Fitting a helical minibinder to the loops of an Rrf2 family regulator

A protein surface made largely of loops offers a binder few large side chains to grip, and its exposed backbone groups must give up water when they are covered. This was the problem posed by a site on an Rrf2 family transcriptional regulator from unclassified Candidatus Riflebacteria. A 93-residue minibinder was changed stepwise against it, each variant being compared with the parent sequence, the best design up to that point. All structures and effects on binding were computed, not measured.

Target sequence: MITREADYAIRTVLYLAQHAGDGAVVTTEISEKMQIPYRFLRKISHHLVEAGILATHRGKQGGIFLARKPAEISLFDILELFDQRAINLNICCQDLSACDRSNLCPIHERLELLQKRLRAEFADCSFADLLGNDRRKSATEA

Starting binder: GVRRAMRLVMELGRELERYAREGGDSRKLRRLVREVIREFKRLIRAGEVKDEQDRDDAEFIVRMLEKGPDDWVLMVLIGQMKKALRRMIKRMQ

In silico complex, binder last:
Amino acid sequence: MITREADYAIRTVLYLAQHAGDGAVVTTEISEKMQIPYRFLRKISHHLVEAGILATHRGKQGGIFLARKPAEISLFDILELFDQRAINLNICCQDLSACDRSNLCPIHERLELLQKRLRAEFADCSFADLLGNDRRKSATEA
Amino acid sequence: GVRRAMRLVMELGRELERYAREGGDSRKLRRLVREVIREFKRLIRAGEVKDEQDRDDAEFIVRMLEKGPDDWVLMVLIGQMKKALRRMIKRMQ
Repeated sequence: MITREADYAIRTVLYLAQHAGDGAVVTTEISEKMQIPYRFLRKISHHLVEAGILATHRGKQGGIFLARKPAEISLFDILELFDQRAINLNICCQDLSACDRSNLCPIHERLELLQKRLRAEFADCSFADLLGNDRRKSATEA
Repeated sequence: GVRRAMRLVMELGRELERYAREGGDSRKLRRLVREVIREFKRLIRAGEVKDEQDRDDAEFIVRMLEKGPDDWVLMVLIGQMKKALRRMIKRMQ
């Protein structure tokens, strides 16, 4: 299950990708348009700036904008920051000392392969891809 | 002046779109970026940007342009420049 913070981060990046040609966007606009509580948006934006995904312009006429192309930002980038559980299957994949290798080696190997494939799928899904899918999804997907 | 800066920014935007579509020689694009930087600096030095917040915005834009932004960041900055210049032109009326 994707976290609330990851969901809001995805909405923020998607909005900025859609409106990049209009310059920097004030956070209140994103909060209103994407229905993100303002205090969560401030926190999420700060983390995204620290990660180099967003950049800021200070002042009354400032805002935030994408620091990278949508094609260079993946869902994996967001989930790595905000939802580690979405990209990790269990504690054995995170910390081998928590795993009794004599009893769990076949399961560990299988889960490690599945985790690698899961991470690759998220890494293959860029925000440029999401912009294309968003046009189709508005009509058919729930 | 402010209107000259707007004409340069509009030309820069058209050239970025052409360069993104066709590729090829980037020398005209780079020249236009330099001309925009020079014009914004001239506006600031001459006191033609009277509103303090507009001046801060113009200074930010110059700093970002001088870093040599990639095409994506340049597109965002062009949008920001247009917003700032439209405010300045409106204040002249």

The target presented a loop from Ala20 to Ala24, another from Arg58 to Gly62, the strand residues His57, Phe65 and Leu66, and a stretch running on to Pro70. In the starting model, helix 3 of the binder lay against target His57, Lys60, Gln61 and Phe65. Helix 4 reached from target Pro70, past the Ala20 loop, to Gln61.

The first step combined V49A and Q53W, and when these were modeled the complex was stabilized. Binder position 49, in a loop, had no lasting contact with the target as valine or alanine. Gln53, in helix 3, had rested against target Lys60 and Gln61, whereas the tryptophan found no steady partner. The contacts did not explain the gain, and neither change could be credited alone. Both entered the parent sequence.

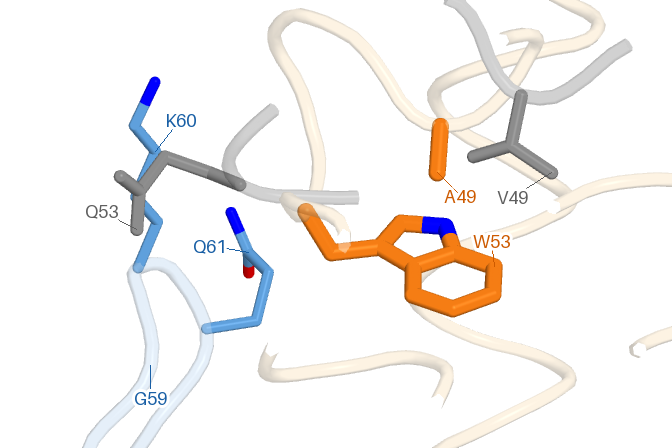
Q53W and V49A near target Gly59, Lys60 and Gln61, with old side chains in gray, new ones in orange and target residues in blue. These views use one predicted model apiece and draw its polar contacts as dashes; a bond that most other predictions lack is treated as absent in the text.

As a result of E52Q, predicted affinity held about level. The change removed a negative charge from helix 3 of the binder, but neither the acid nor the amide engaged the target. The parent sequence kept Glu52.

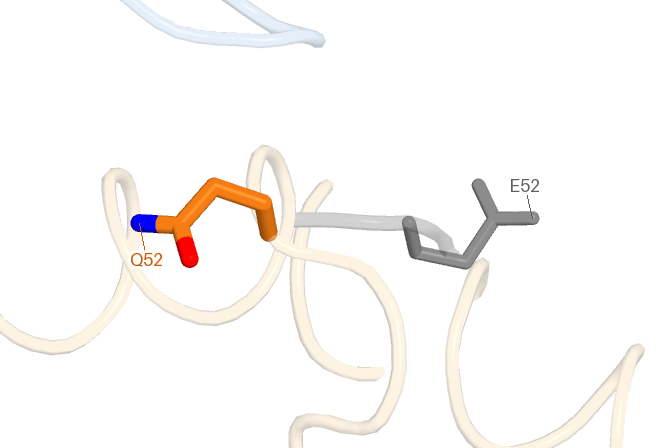
E52Q, with the old binder laid onto the new pose and no target residue near enough to draw.

The binder with M64D was predicted to bind far more strongly than the parent sequence. Met64, in helix 3, had touched target Phe65 in the starting model but had no steady partner in the parent. Aspartate lay against target His57 and formed a hydrogen bond to it, a pairing that suits a carboxylate because the imidazole ring can donate such a bond. Binder Asp57 gave up its own bond to His57, and binder Phe60 moved from target His57 and Phe65 to Arg58 and Gly59. The new bond and this rearrangement probably outweighed the approach of binder Arg63 to the like-charged target Arg58. M64D was carried forward.

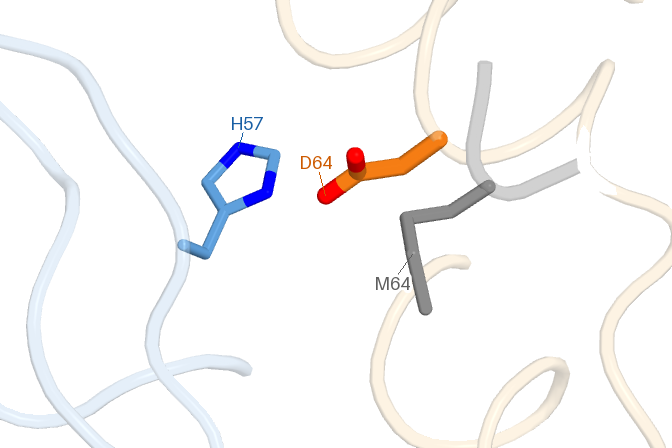
M64D beside target His57.

When G79K and A84L were put into helix 4 together, predicted affinity fell steeply. Binder Gly79 had only grazed target Gly21, Asp22 and Gly23, and binder Ala84 had just reached target Gln61. The variant could not be placed reliably on the target, so its contacts were unknown. Crowding by the larger side chains was plausible, though this step could not apportion the blame. Both were discarded.

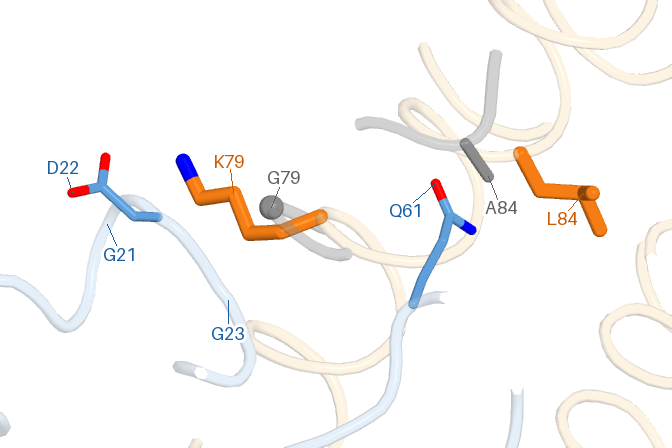
G79K and A84L with target Gly21, Asp22, Gly23 and Gln61.

Predicted affinity for the A20E variant stayed about the same. The binder's Ala20 lay in helix 1, away from the interface, and the glutamate likewise made no steady contact with the target. The change was not retained.

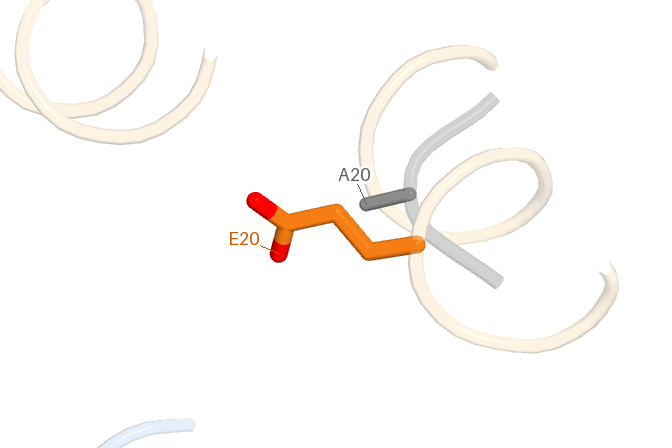
A20E, with no target residue close enough to show.

When D56S and G79Q were modeled together, the complex was greatly destabilized. Binder position 56, in helix 3, had no regular target contact before or after. Gln79 pressed against target Asp22 and Gly23, which glycine had only brushed, and binder Lys83 exchanged its hydrogen bond to the backbone of target Gln61 for one to that of Asp22. This suggested a shift of helix 4, although D56S might also have contributed. Neither change was kept.

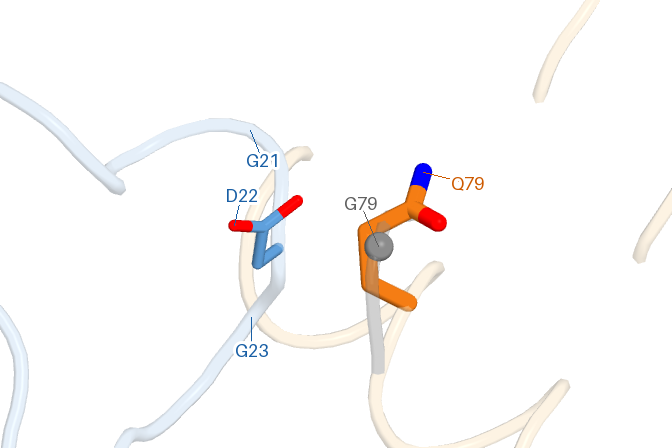
G79Q against target Gly21, Asp22 and Gly23.

As a result of A5L, predicted affinity decreased sharply. Neither side chain at this position in helix 1 had a steady target contact, yet the interface altered. Binder Trp53, which in the current parent lay on target Lys60, lost that contact, and binder Phe60 left target Gly59. New interactions, including a salt bridge from binder Asp71 to target Lys69, did not compensate. Leucine may have disturbed the packing of the binder's own helices, but the contacts did not establish a cause. Ala5 stayed.

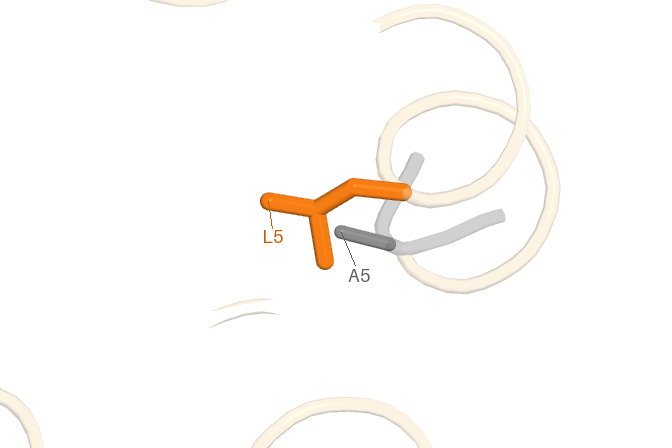
A5L, with no target residue within drawing range.

The binder with G79Q alone was predicted to bind far more weakly than the parent sequence. Glutamine lay across target Gly21, Asp22 and Gly23. Binder Lys83 again traded the backbone of target Gln61 for that of Asp22, and binder Asp64 no longer nestled against target His57. G79Q was therefore sufficient for a large loss without D56S, probably because the side chain needed room that the loop did not leave. It was rejected.

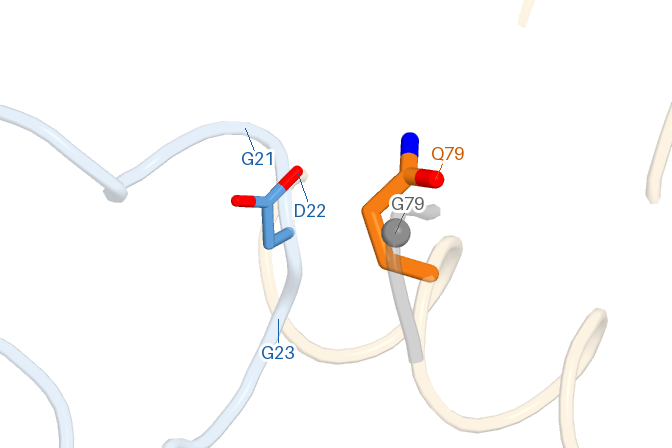
G79Q on its own, facing target Gly21, Asp22 and Gly23.

When W53S was put into the binder, predicted affinity rose. Serine preserved the contact that tryptophan had made with target Lys60, and binder Val76 gained contact with target Ala20. The large ring was evidently unnecessary, and a small polar side chain may have let the binder settle more comfortably beside the charged loop. Ser53 joined the parent sequence.

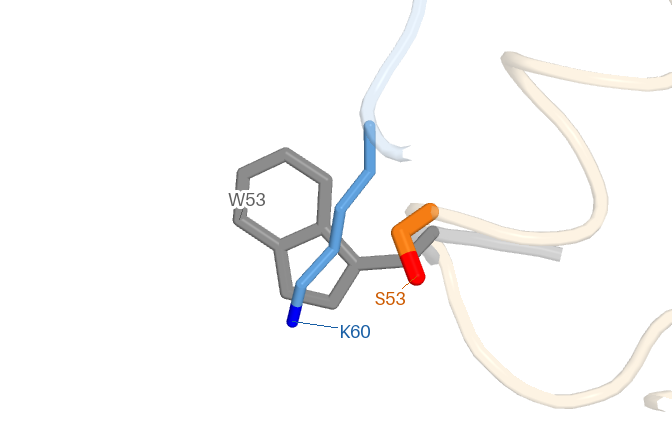
W53S next to target Lys60.

Predicted affinity for the K83A variant went far down. Binder Lys83, in helix 4, had lain along target Gln61 and formed hydrogen bonds to the backbone of both Ala24 and Gln61. A lysine is well built to span such loops, since its long chain ends in a donor for carbonyl oxygens. Alanine reached neither loop, and binder Asp57 also lost its bonds to the backbone of target Lys60 and Gln61, despite finding target His57 again. Lys83 appeared to support the wider polar network, and it was left in place.

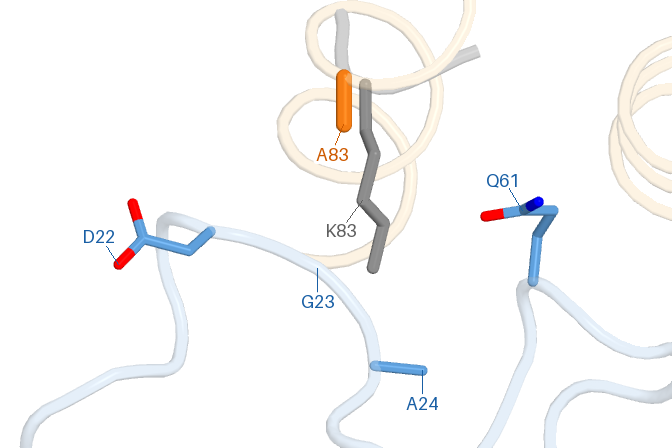
K83A with target Asp22, Gly23, Ala24 and Gln61.

When M75W and V76I were modeled together in helix 4, the complex was destabilized. Binder Trp75 kept methionine's contact with target Ala20 and extended to Gly21, while Ile76 touched target Ala20, Gly23 and Phe65 just as valine had. The extra bulk may have fitted this patch less well, but the contacts revealed no clear defect and did not single out either change. The pair was dropped.

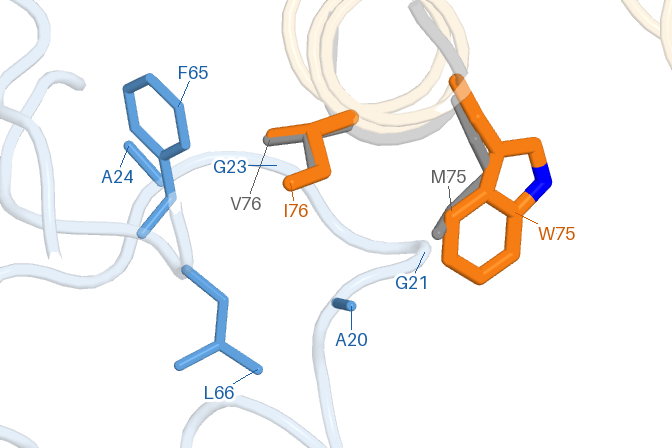
M75W and V76I near target Ala20, Gly21, Gly23 and Phe65.

As a result of G79S, predicted affinity decreased greatly. The serine formed a hydrogen bond to the backbone of target Gly21, where glycine had made only glancing contact. However, binder Val76 lost target Ala20, and binder Lys83 lost both its packing and its backbone bond at target Gln61. Even a small side chain seemed to unseat the helix, at a cost the new bond could not repay. The parent sequence kept glycine.

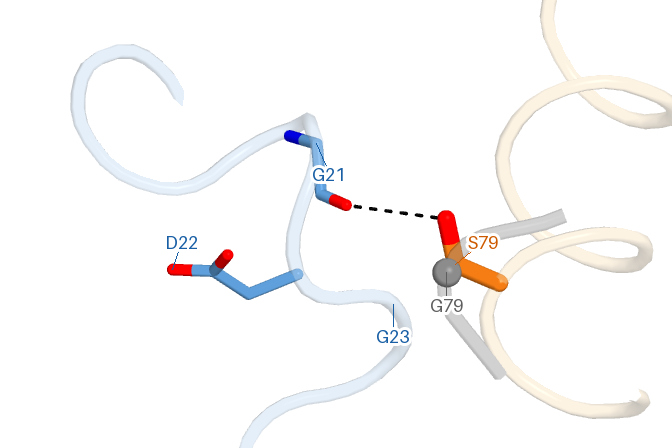
G79S beside target Gly21, Asp22 and Gly23.

The binder with R87K was predicted to bind about as well as the parent sequence. Arg87, in helix 4, had bonded to target Gln61 in the starting model but now merely skimmed it. Lysine did the same and conserved the charge. Added contact between binder Asp57 and target Gln61 brought no evident benefit, and the change was not adopted.

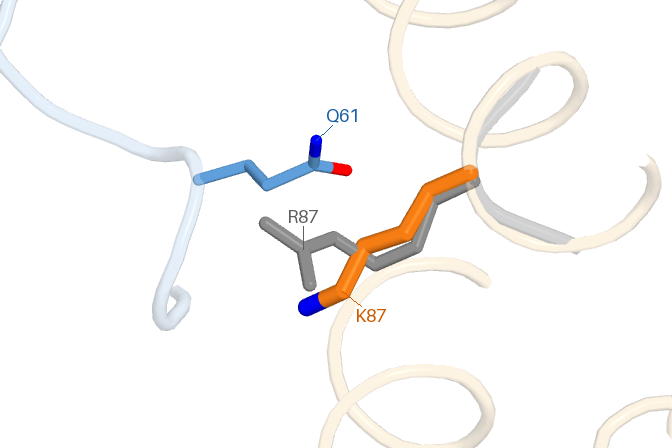
R87K near target Gln61.

When G79K was put into the binder by itself, predicted affinity fell heavily. Lysine lay on target Gly21 and Gly23 and formed no salt bridge with the neighboring Asp22. Binder Met75 and Val76 both came away from target Ala20, and binder Asp57 lost its bond to the backbone of target Gln61. Serine, glutamine and lysine had thus all been costly, pointing to lack of space as the likely common cause. Gly79 remained.

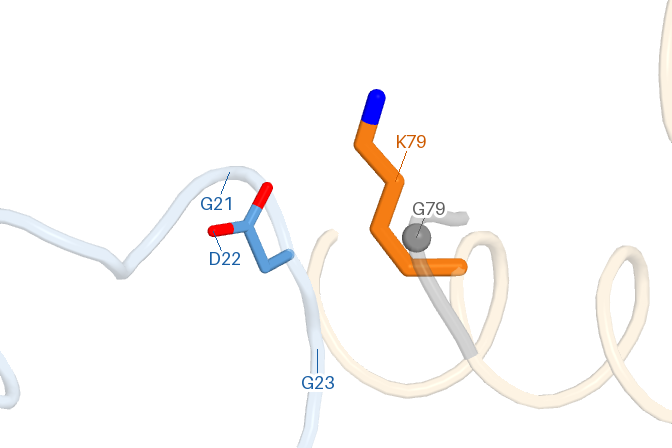
G79K with target Gly21, Asp22 and Gly23.

Predicted affinity for the variant carrying D57H and A84G went down. Binder Asp57, in helix 3, had rested on target Gly59 and bonded to the backbone of Lys60 and Gln61, as a carboxylate can by accepting hydrogen bonds from amide groups. Histidine simply lay against target Gln61. Binder position 84 stayed at the fringe of that residue as glycine, while binder Lys83 lost its hold on it. The missing backbone bonds were a plausible cause, but glycine could also have weakened helix 4. Both changes were set aside.

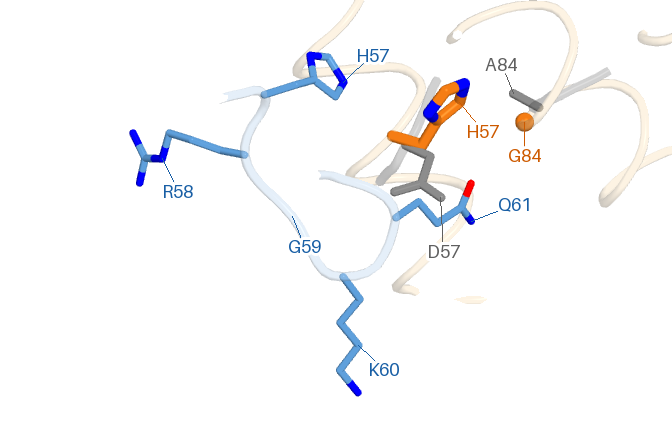
D57H and A84G along the target segment from His57 to Gln61.

When D64N and W72E were modeled together, the complex was severely destabilized, and no trustworthy binding arrangement emerged. Binder Trp72, in helix 4, had fitted among target Ala20, Leu66, Arg68, Lys69 and Pro70 and bonded to the backbone of Leu66 and Arg68. Glutamate could hardly replace that broad ring, despite the positive charges nearby. Asparagine meanwhile removed the charge from the binder's partner for target His57. Either loss could have mattered, and the parent sequence was unchanged.

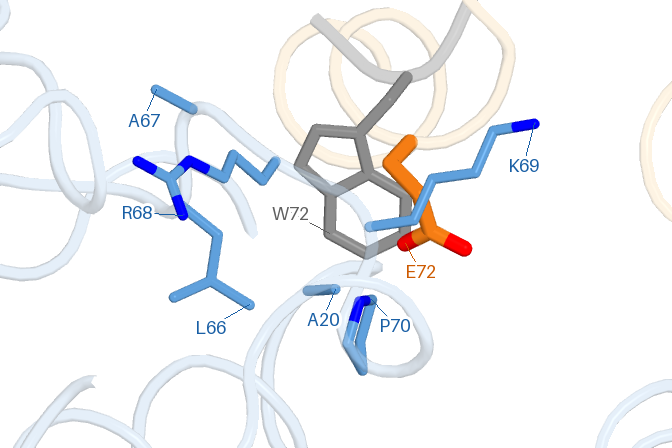
W72E among target Ala20, Leu66, Arg68, Lys69 and Pro70.

As a result of D57L, predicted affinity decreased steeply. Leucine touched target His57 and Gln61, but its hydrocarbon side chain could not reproduce aspartate's hydrogen bonds to the loop backbone. Binder Ser53 left target Lys60, binder Phe60 left Gly59, and binder Trp72 lost its bond to the backbone of Arg68. Made alone, this change strengthened the inference that the loop favored a compact hydrogen-bond acceptor. Asp57 was retained.

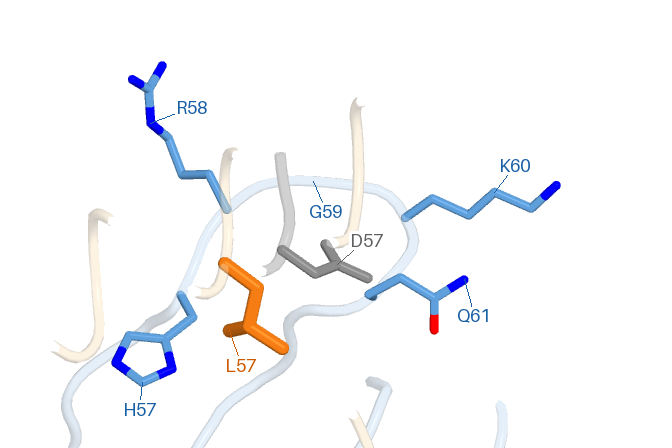
D57L beside target His57, Gly59, Lys60 and Gln61.

The binder with V76P was predicted to bind far more weakly than the parent sequence, and its position on the target was uncertain. Binder Val76 had sat against target Ala20, Gly23 and Phe65. Proline lacks the backbone amide hydrogen that a helix relies on, so it probably distorted helix 4 in the midst of the binding surface. It was not carried forward.

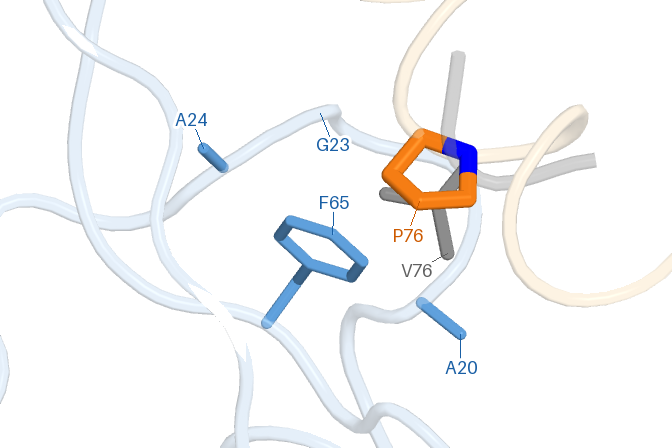
V76P with target Ala20, Gly23, Ala24 and Phe65.

The best design overall was the one reached with W53S, which differed from the start by V49A, Q53S and M64D. It was predicted to bind far better than the starting binder, and its interface was modeled with confidence.

Final binder: GVRRAMRLVMELGRELERYAREGGDSRKLRRLVREVIREFKRLIRAGEAKDESDRDDAEFIVRDLEKGPDDWVLMVLIGQMKKALRRMIKRMQ

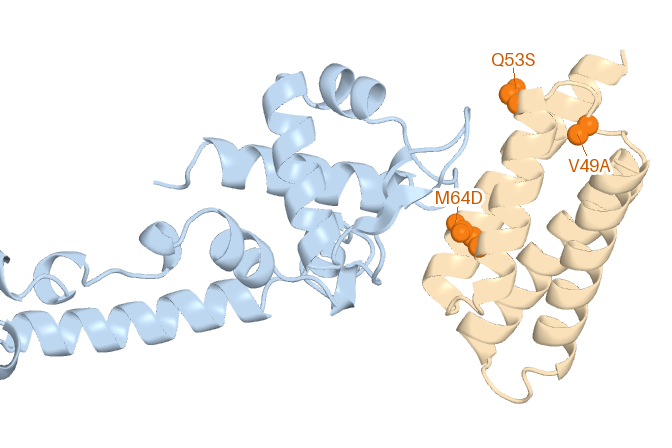
The final complex, with the target in pale blue, the binder in pale orange and the side chains that differ from the start as orange spheres.

For this target, the predictions favored short acidic side chains on helix 3 of the binder: Asp64 to pair with target His57, and Asp57 to bond to the backbone of Lys60 and Gln61. Serine was preferred to tryptophan at binder position 53, and Phe60 covered target Arg58 and Gly59. On helix 4, they favored a long donor, Lys83, linking the backbone of target Ala24 and Gln61, which binder Gln80 also engaged. The nonpolar part of the modeled interface rested on binder Trp72 near target Leu66 and Pro70, with Val73, Met75 and Val76 over target Ala20 and Phe65, although Trp72 was never varied alone.

The predictions argued against every side chain tried at binder position 79, where glycine appeared to let the helix lie close to the target loop. They also disfavored leucine at 57, alanine at 83, proline at 76, joint enlargement of 75 and 76, and leucine at the distant position 5. The changes tried at binder positions 20, 52 and 87 made little difference. On the whole, the models favored a close fit that preserved hydrogen bonds to the target's backbone over added bulk.